# Recognition of a Sporichthya universal stress protein by a minibinder

The starting design is a 70-residue minibinder that lays one of its strands alongside a strand of its target, a universal stress protein from Sporichthya.

Target: MERLVVGVDGSAGGRRALDWAVRHALGAGSKLDVVLAYQPEPLSFAAGGTDGRDLAEETATAQLRHDLQDVLMHHQETQPTITSRVVPGKPADVLLDAARDADLLVVGSHGKGGLATTLLGSVSEACVRRGTTPVVIVPAR

Starting design: MKIKLPYRHKDLPLLVRLDDVDIDALIIVDRKKGEIEIELPDEYGFKPKDVKGKKLRFESKNGTPEFTVQ

Predicted structure:
Amino acid sequence: MERLVVGVDGSAGGRRALDWAVRHALGAGSKLDVVLAYQPEPLSFAAGGTDGRDLAEETATAQLRHDLQDVLMHHQETQPTITSRVVPGKPADVLLDAARDADLLVVGSHGKGGLATTLLGSVSEACVRRGTTPVVIVPAR
Amino acid sequence: MKIKLPYRHKDLPLLVRLDDVDIDALIIVDRKKGEIEIELPDEYGFKPKDVKGKKLRFESKNGTPEFTVQ
Repeated sequence: MERLVVGVDGSAGGRRALDWAVRHALGAGSKLDVVLAYQPEPLSFAAGGTDGRDLAEETATAQLRHDLQDVLMHHQETQPTITSRVVPGKPADVLLDAARDADLLVVGSHGKGGLATTLLGSVSEACVRRGTTPVVIVPAR
Repeated sequence: MKIKLPYRHKDLPLLVRLDDVDIDALIIVDRKKGEIEIELPDEYGFKPKDVKGKKLRFESKNGTPEFTVQ
């Protein structure tokens, strides 16, 4: 069974990549692993405070749920097998590790803050340059 | 419509052009196989006869590889 990894980050580009991955996985009968990378916050001193990493993870989890809900509302009748997770680390490192044994890695051309008229985003460029898994780059429009 | 080509250039394509028209295409890059696949948007309505003989260019940082669509 084919396995796809798709990266999301709360941007429209990430949601377009997810939508493409869902459609591809349905047609191919593939399993889809949805990954959102986040940067943990530095730990605060423990004088009664909450670990900053916990807040970053909660924020990432909420963003992942939002991205999934936004896309999957358009696929209510049938969906592929989907797993999802948030992972601490630099986005390209996280995605490349997640895709090591995958058949495809799916990313948008740009992430948060990217402009459609600029060069490929740093994450998509790094995934193609550094990885051995085929990379699908989903266009801005 | 999908076009698969050999692609052994080290630089990533930044823009895809068909006869000097920018195409907002989905790209699949397989560096191990040395291949690139371009999926032309369905809303353009391309048929093979519409693209045969045209120049497909992959503008990159250090050059612009070009292929004539068969």

All structures and binding effects described here are computed, not measured.

In the binder's third strand, Ile27 and Val29 form backbone hydrogen bonds with target Ile137 and Val135. Binder Leu26 lies against target Trp20, Val136 and Pro139, while binder Ile28 and Asp30 meet target Val136 and Pro134, respectively. Binder Leu12, Val29 and Arg31 gather around Val128 on a target helix. Binder Leu14 touches Leu119 in one target loop, and binder Asp24 meets Pro139 and Arg141 in another.

Each design is compared with its parent, the best design up to that point.

## L12E and L14I

The L12E/L14I design, compared with the parent, is predicted to have lower affinity. Binder Leu12 rests against target Leu120, Glu125 and Val128. Glutamate gains a salt bridge to target Arg129, but leaves Leu120 and sits near the like charge of Glu125, probably a poor exchange. Binder Ile14 keeps the contact with target Leu119. The parent stays.

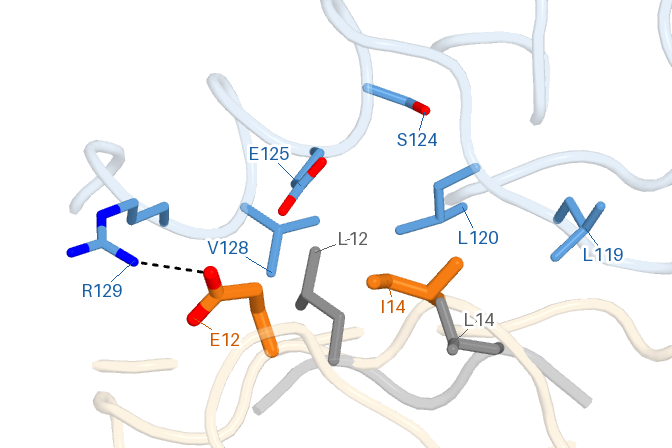
L12E and L14I near target Leu119, Leu120, Glu125, Val128 and Arg129, with old side chains gray, new ones orange and target residues blue. These views use one predicted model apiece and draw its polar contacts as dashes; the description keeps to bonds found in a majority of the models.

## A25F and V29I

The A25F/V29I variant's predicted affinity increases. Binder Ile29 keeps the backbone bond to target Val135 and may fill the space beside target Val128 better. Binder Phe25, like alanine, only grazes target Ile137 and Pro139. Target Leu119 trades packing against binder Leu14 for a backbone hydrogen bond with it, and gains contact with binder Pro13 and Ile27. Neither substitution can be credited alone, and both are carried forward.

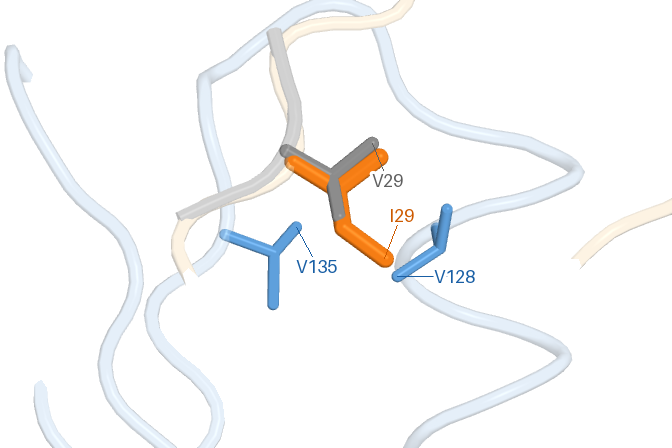
V29I beside target Val128 and Val135.

## L14A and I27A

Once L14A and I27A are made, the modelled interaction is severely undermined. Both strand positions keep their backbone hydrogen bonds, but binder Ala27 cannot reach target Leu119 as isoleucine does. Backbone pairing appears to need nonpolar side-chain support, and the parent is retained.

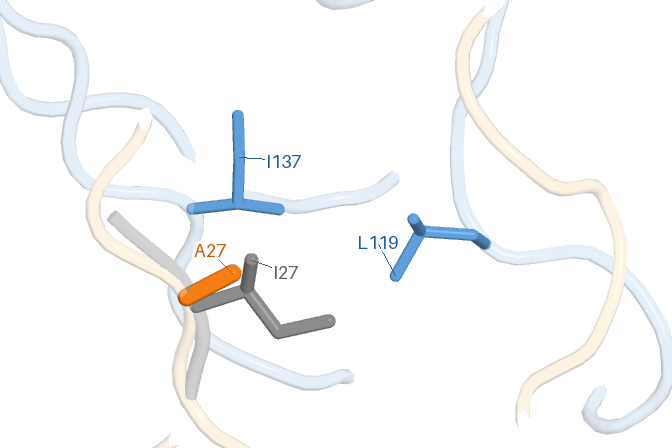
I27A with target Leu119 and Ile137.

## P13K and L15T

Consider P13K with L15T, a pair expected to worsen binding greatly. Binder Pro13 lies against target Leu119, whereas lysine meets target Thr118. Binder position 15 remains peripheral. Binder Leu14 loses its backbone bond, and binder Leu12 loses target Leu120 and Val128, suggesting that the rigid proline helps organize this segment. Neither substitution is kept.

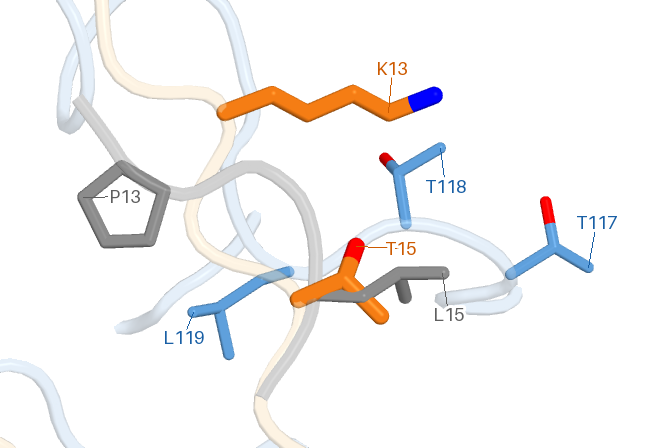
P13K and L15T beside target Thr117, Thr118 and Leu119.

## P13A and L15M

When P13A and L15M are applied, predicted binding weakens sharply. Binder Met15 reaches target Thr118, which leucine only skims, but binder Ala13 gives up most of proline's contact with target Leu119. The new contact apparently cannot replace the old, and the parent stands.

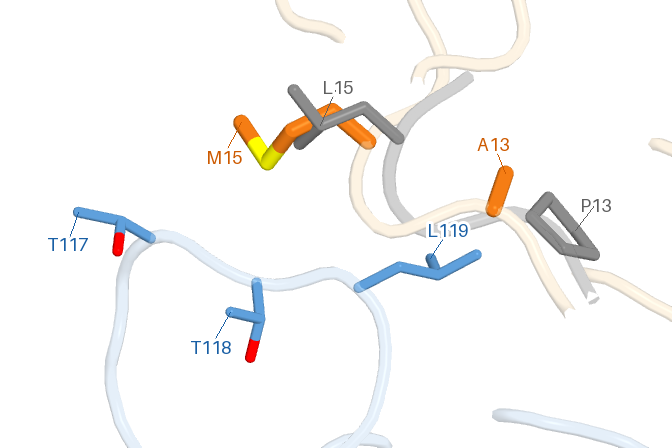
L15M and P13A near target Thr117, Thr118 and Leu119.

## L12N and I28E

Relative to the parent, L12N with I28E is predicted to reduce affinity greatly. Binder Asn12 forms hydrogen bonds to target Glu125 but loses target Arg129, and binder Asp24 no longer rests against target Arg141. Binder Glu28 puts a charge against nonpolar target Val136. Stripping water from the new polar groups may cost more than the bonds repay. The pair is discarded.

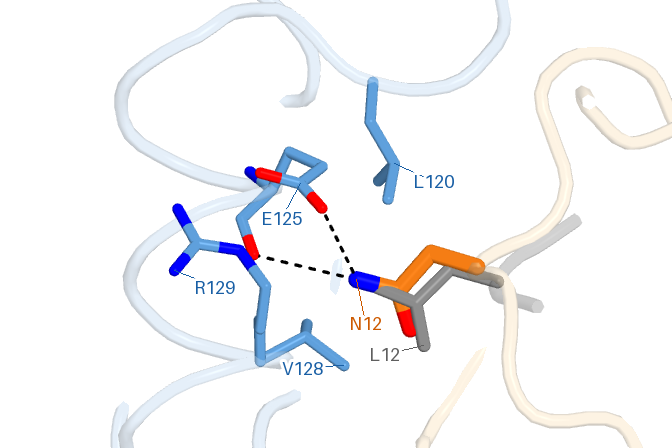
L12N among target Leu120, Glu125, Val128 and Arg129.

## L14A and I29N

The L14A/I29N variant's computed affinity falls steeply. Binder Asn29 loses both target Val128 and the backbone bond to target Val135. Binder Ala14 touches target Leu119 and Leu120 but loses its own backbone bond. The binder shifts, gaining a salt bridge from its Asp22 to target Arg141 while its Leu26 leaves target Trp20. A nonpolar residue at binder position 29 may help seat the strand. The parent stays.

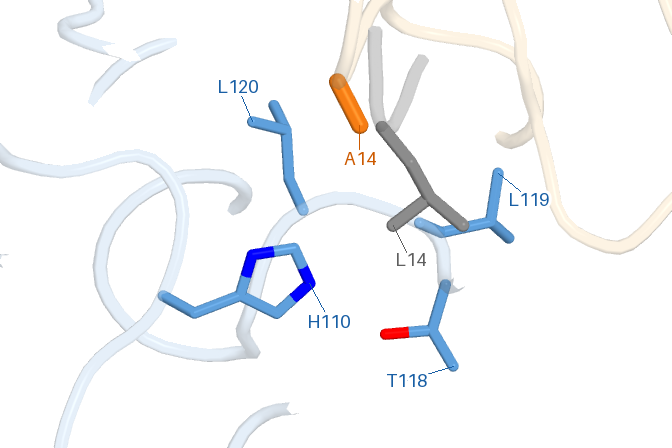
L14A near target His110, Thr118, Leu119 and Leu120, with the old binder laid onto the new pose.

## L12F and L14F

Consider L12F and L14F, which together are predicted to worsen binding. Binder Phe12 retains target Val128 but loses Leu120, Glu125 and Arg129, and binder Arg31 parts from Val128. Binder Phe14 preserves the backbone bond. The ring at position 12 seems to fit the helix less well than leucine, and neither change is kept.

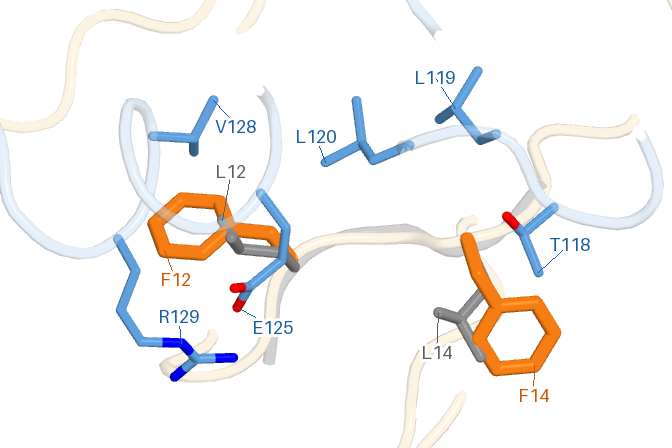
L12F and L14F with target Leu119, Leu120, Glu125, Val128 and Arg129.

## P13A and L15I

With P13A and L15I applied, binding is expected to weaken greatly. Binder Ile15 gains target Thr118, but target Leu119 loses binder residues 13 and 27 while regaining packing with binder Leu14. Different replacements at binder position 15 fare similarly alongside P13A, which points toward the missing proline without isolating it. The parent is retained.

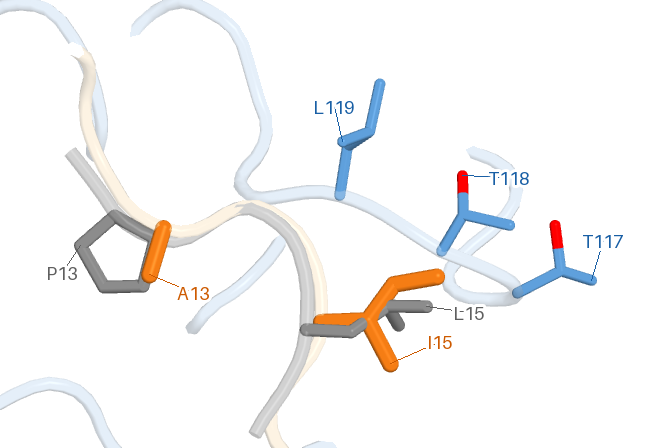
L15I and P13A beside target Thr117, Thr118 and Leu119.

## F25W and L26F

The F25W/L26F design is predicted to have lower affinity than the parent. Binder Trp25 stays at the margin of the interface. Binder Phe26 keeps target Trp20 and Pro139 but exchanges Val136 for Val138. Extra aromatic bulk appears to move the contact without improving it, and the parent stands.

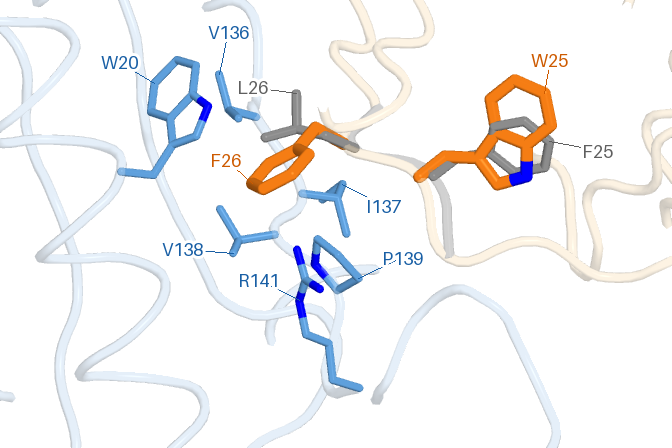
L26F and F25W near target Trp20, Val136, Ile137, Val138 and Pro139.

## L12F and L26M

The L12F/L26M variant's modelled affinity decreases sharply. Binder Phe12 holds target Leu120 and Val128 but loses Glu125 and Arg129. Binder Met26 has the same partners as leucine. Ordering a more flexible side chain may carry a cost, but the contacts do not explain so large a loss. The pair is set aside.

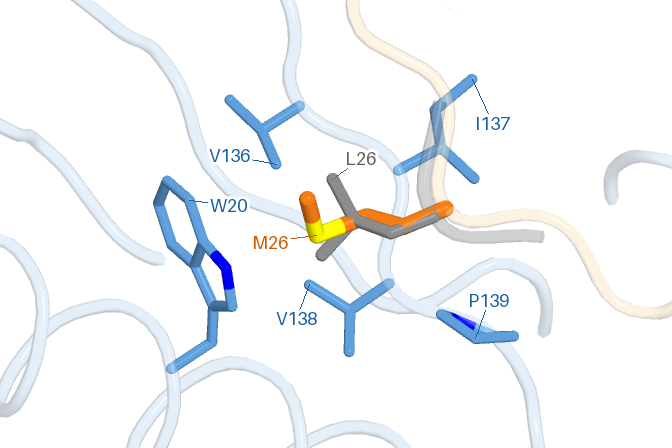
L26M against target Trp20, Val136 and Pro139.

## L14R and L26V

Once L14R and L26V are made, the predicted interaction is strengthened. Binder Arg14 keeps the backbone bond to target Leu119, which does not directly involve its side chain. The smaller binder Val26 retains target Trp20 but releases Val136 and Pro139, and binder Glu39 gains a hydrogen bond to Trp20. Valine suits a strand and may leave room for that bond, although the substitutions' contributions cannot be separated. This design becomes the parent.

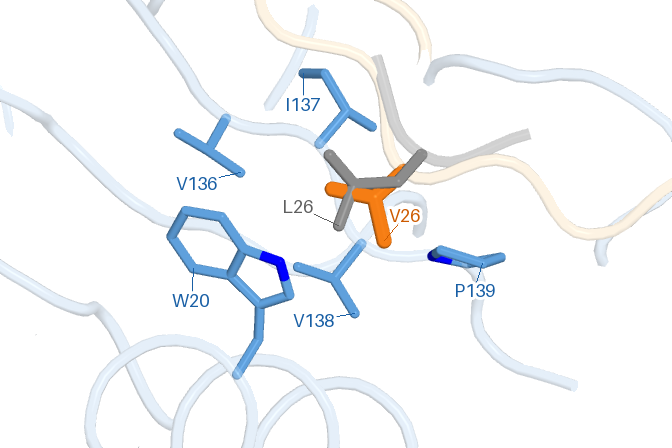
L26V with target Trp20, Val136 and Pro139.

## L12F and R31E

Consider L12F with R31E, a combination computed to worsen binding greatly. Binder Glu31 removes a like-charge pairing with target Arg129 but nearly loses target Val128, and binder Phe12 loses Arg129. Binder Pro13 and Arg14 also give up their hold on target Leu119. Better charge matching apparently fails to offset the lost packing, so the parent stays.

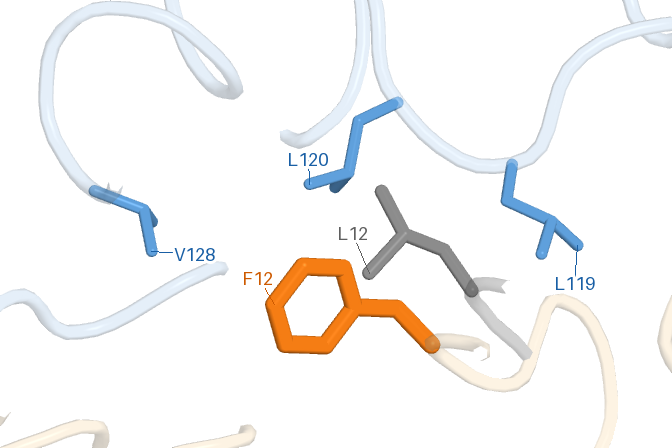
L12F near target Leu119, Leu120 and Val128, with the old binder laid onto the new pose.

## I29F and D30W

When I29F and D30W are applied, the modelled association weakens severely. Binder Phe29 keeps isoleucine's contacts and adds target Ile137, while binder Trp30 still meets target Pro134. The contacts leave the result unexplained, though large rings may crowd the paired strands. Neither is carried forward.

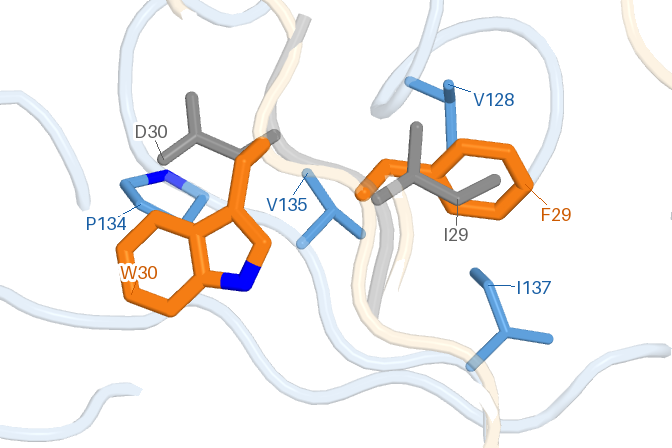
I29F and D30W along target Val128, Pro134, Val135 and Ile137.

## L12K and D24E

Compared with the parent, L12K with D24E is predicted to cut affinity sharply. Binder Lys12 abandons target Leu120 and Val128 and lies against the like-charged Arg129. Binder Glu24 bonds to the backbone of target Arg141 but lacks the salt bridge that aspartate makes in the parent. Both changes plausibly contribute, and both are dropped.

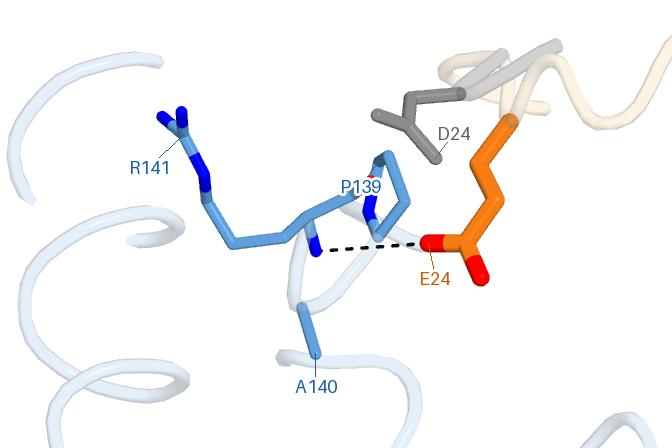
D24E beside target Pro139, Ala140 and Arg141.

## L12I and D22F

The L12I/D22F variant's predicted affinity drops steeply. In the parent, binder Leu12 contacts target Leu120, Val128 and Arg129, while binder Asp22 scarcely reaches target Arg141. The variant cannot be placed reliably on the target, so its contacts offer no explanation. The parent is retained.

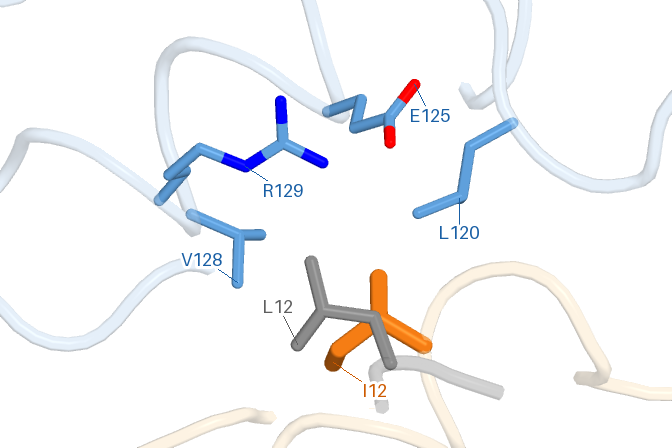
L12I with target Leu120, Glu125, Val128 and Arg129.

## P13V and D24F

Once P13V and D24F are made, the computed interaction is greatly undermined. Binder Val13 only brushes target Leu119, against which proline sits closely. Binder Phe24 still meets target Pro139 and Arg141 but has no charge for the salt bridge. Either loss could matter, and the parent stands.

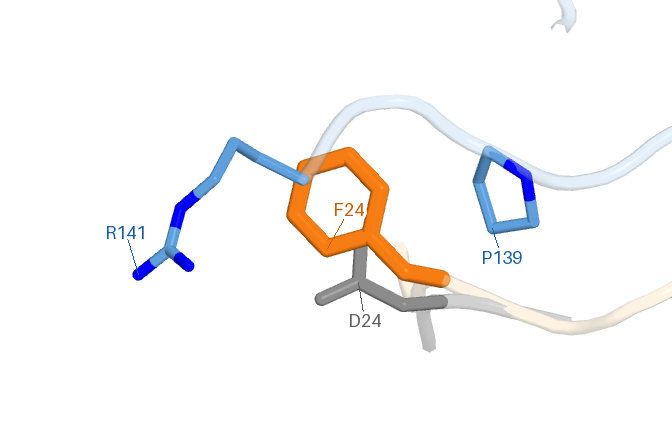
D24F against target Pro139 and Arg141.

## L12Y and V26Y

Consider L12Y and V26Y, which together are expected to make binding much worse. Binder Tyr12 adds a hydrogen bond to target Glu125. Binder Tyr26 extends to target Val138 and Pro139, but the bond between binder Glu39 and target Trp20 disappears, perhaps displaced by the ring. Broader contact need not mean a better fit, and the pair is discarded.

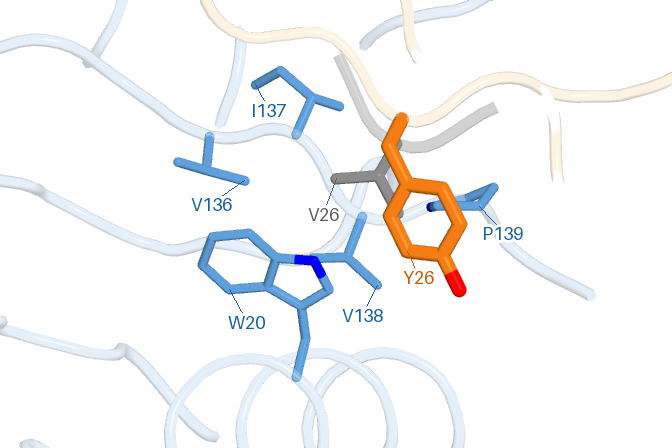
V26Y near target Trp20, Val138 and Pro139.

## What the target wants from a binder

The best design overall carries L14R, A25F, L26V and V29I. It is predicted to bind better than the starting design, with a confidently modelled interface.

Final design: MKIKLPYRHKDLPRLVRLDDVDIDFVIIIDRKKGEIEIELPDEYGFKPKDVKGKKLRFESKNGTPEFTVQ

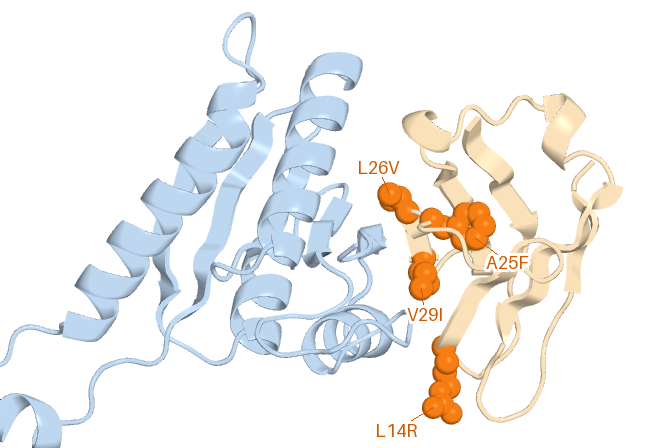
The final complex, with the target pale blue, the binder pale orange and the L14R, A25F, L26V and V29I side chains as orange spheres.

Because every substitution comes paired with another, preferences at single positions are inferences. The predictions favor a binder strand that pairs with target Val135 and Ile137 and carries branched nonpolar side chains: Ile27, Ile28 and Ile29, facing target Leu119, Val136 and Val128. They also favor a compact valine at binder position 26, with binder Glu39 reaching target Trp20.

Around that strand, the favored binder has Leu12 between target Leu120 and Val128, Pro13 against target Leu119, Asp24 paired with target Arg141, and Arg31 alongside target Val128. Binder position 14 supplies a backbone bond and accepts arginine, while binder Phe25 stays peripheral.

On the binder, the predictions argue against charged, polar or aromatic residues at position 12, replacing Pro13 or Asp24, trimming Ile27, polar groups at 28 or 29, and large rings at 26, 29 or 30. New hydrogen bonds and salt bridges generally fail to improve predicted binding when they come at the expense of the nonpolar fit around target Leu119, Leu120 and Val128.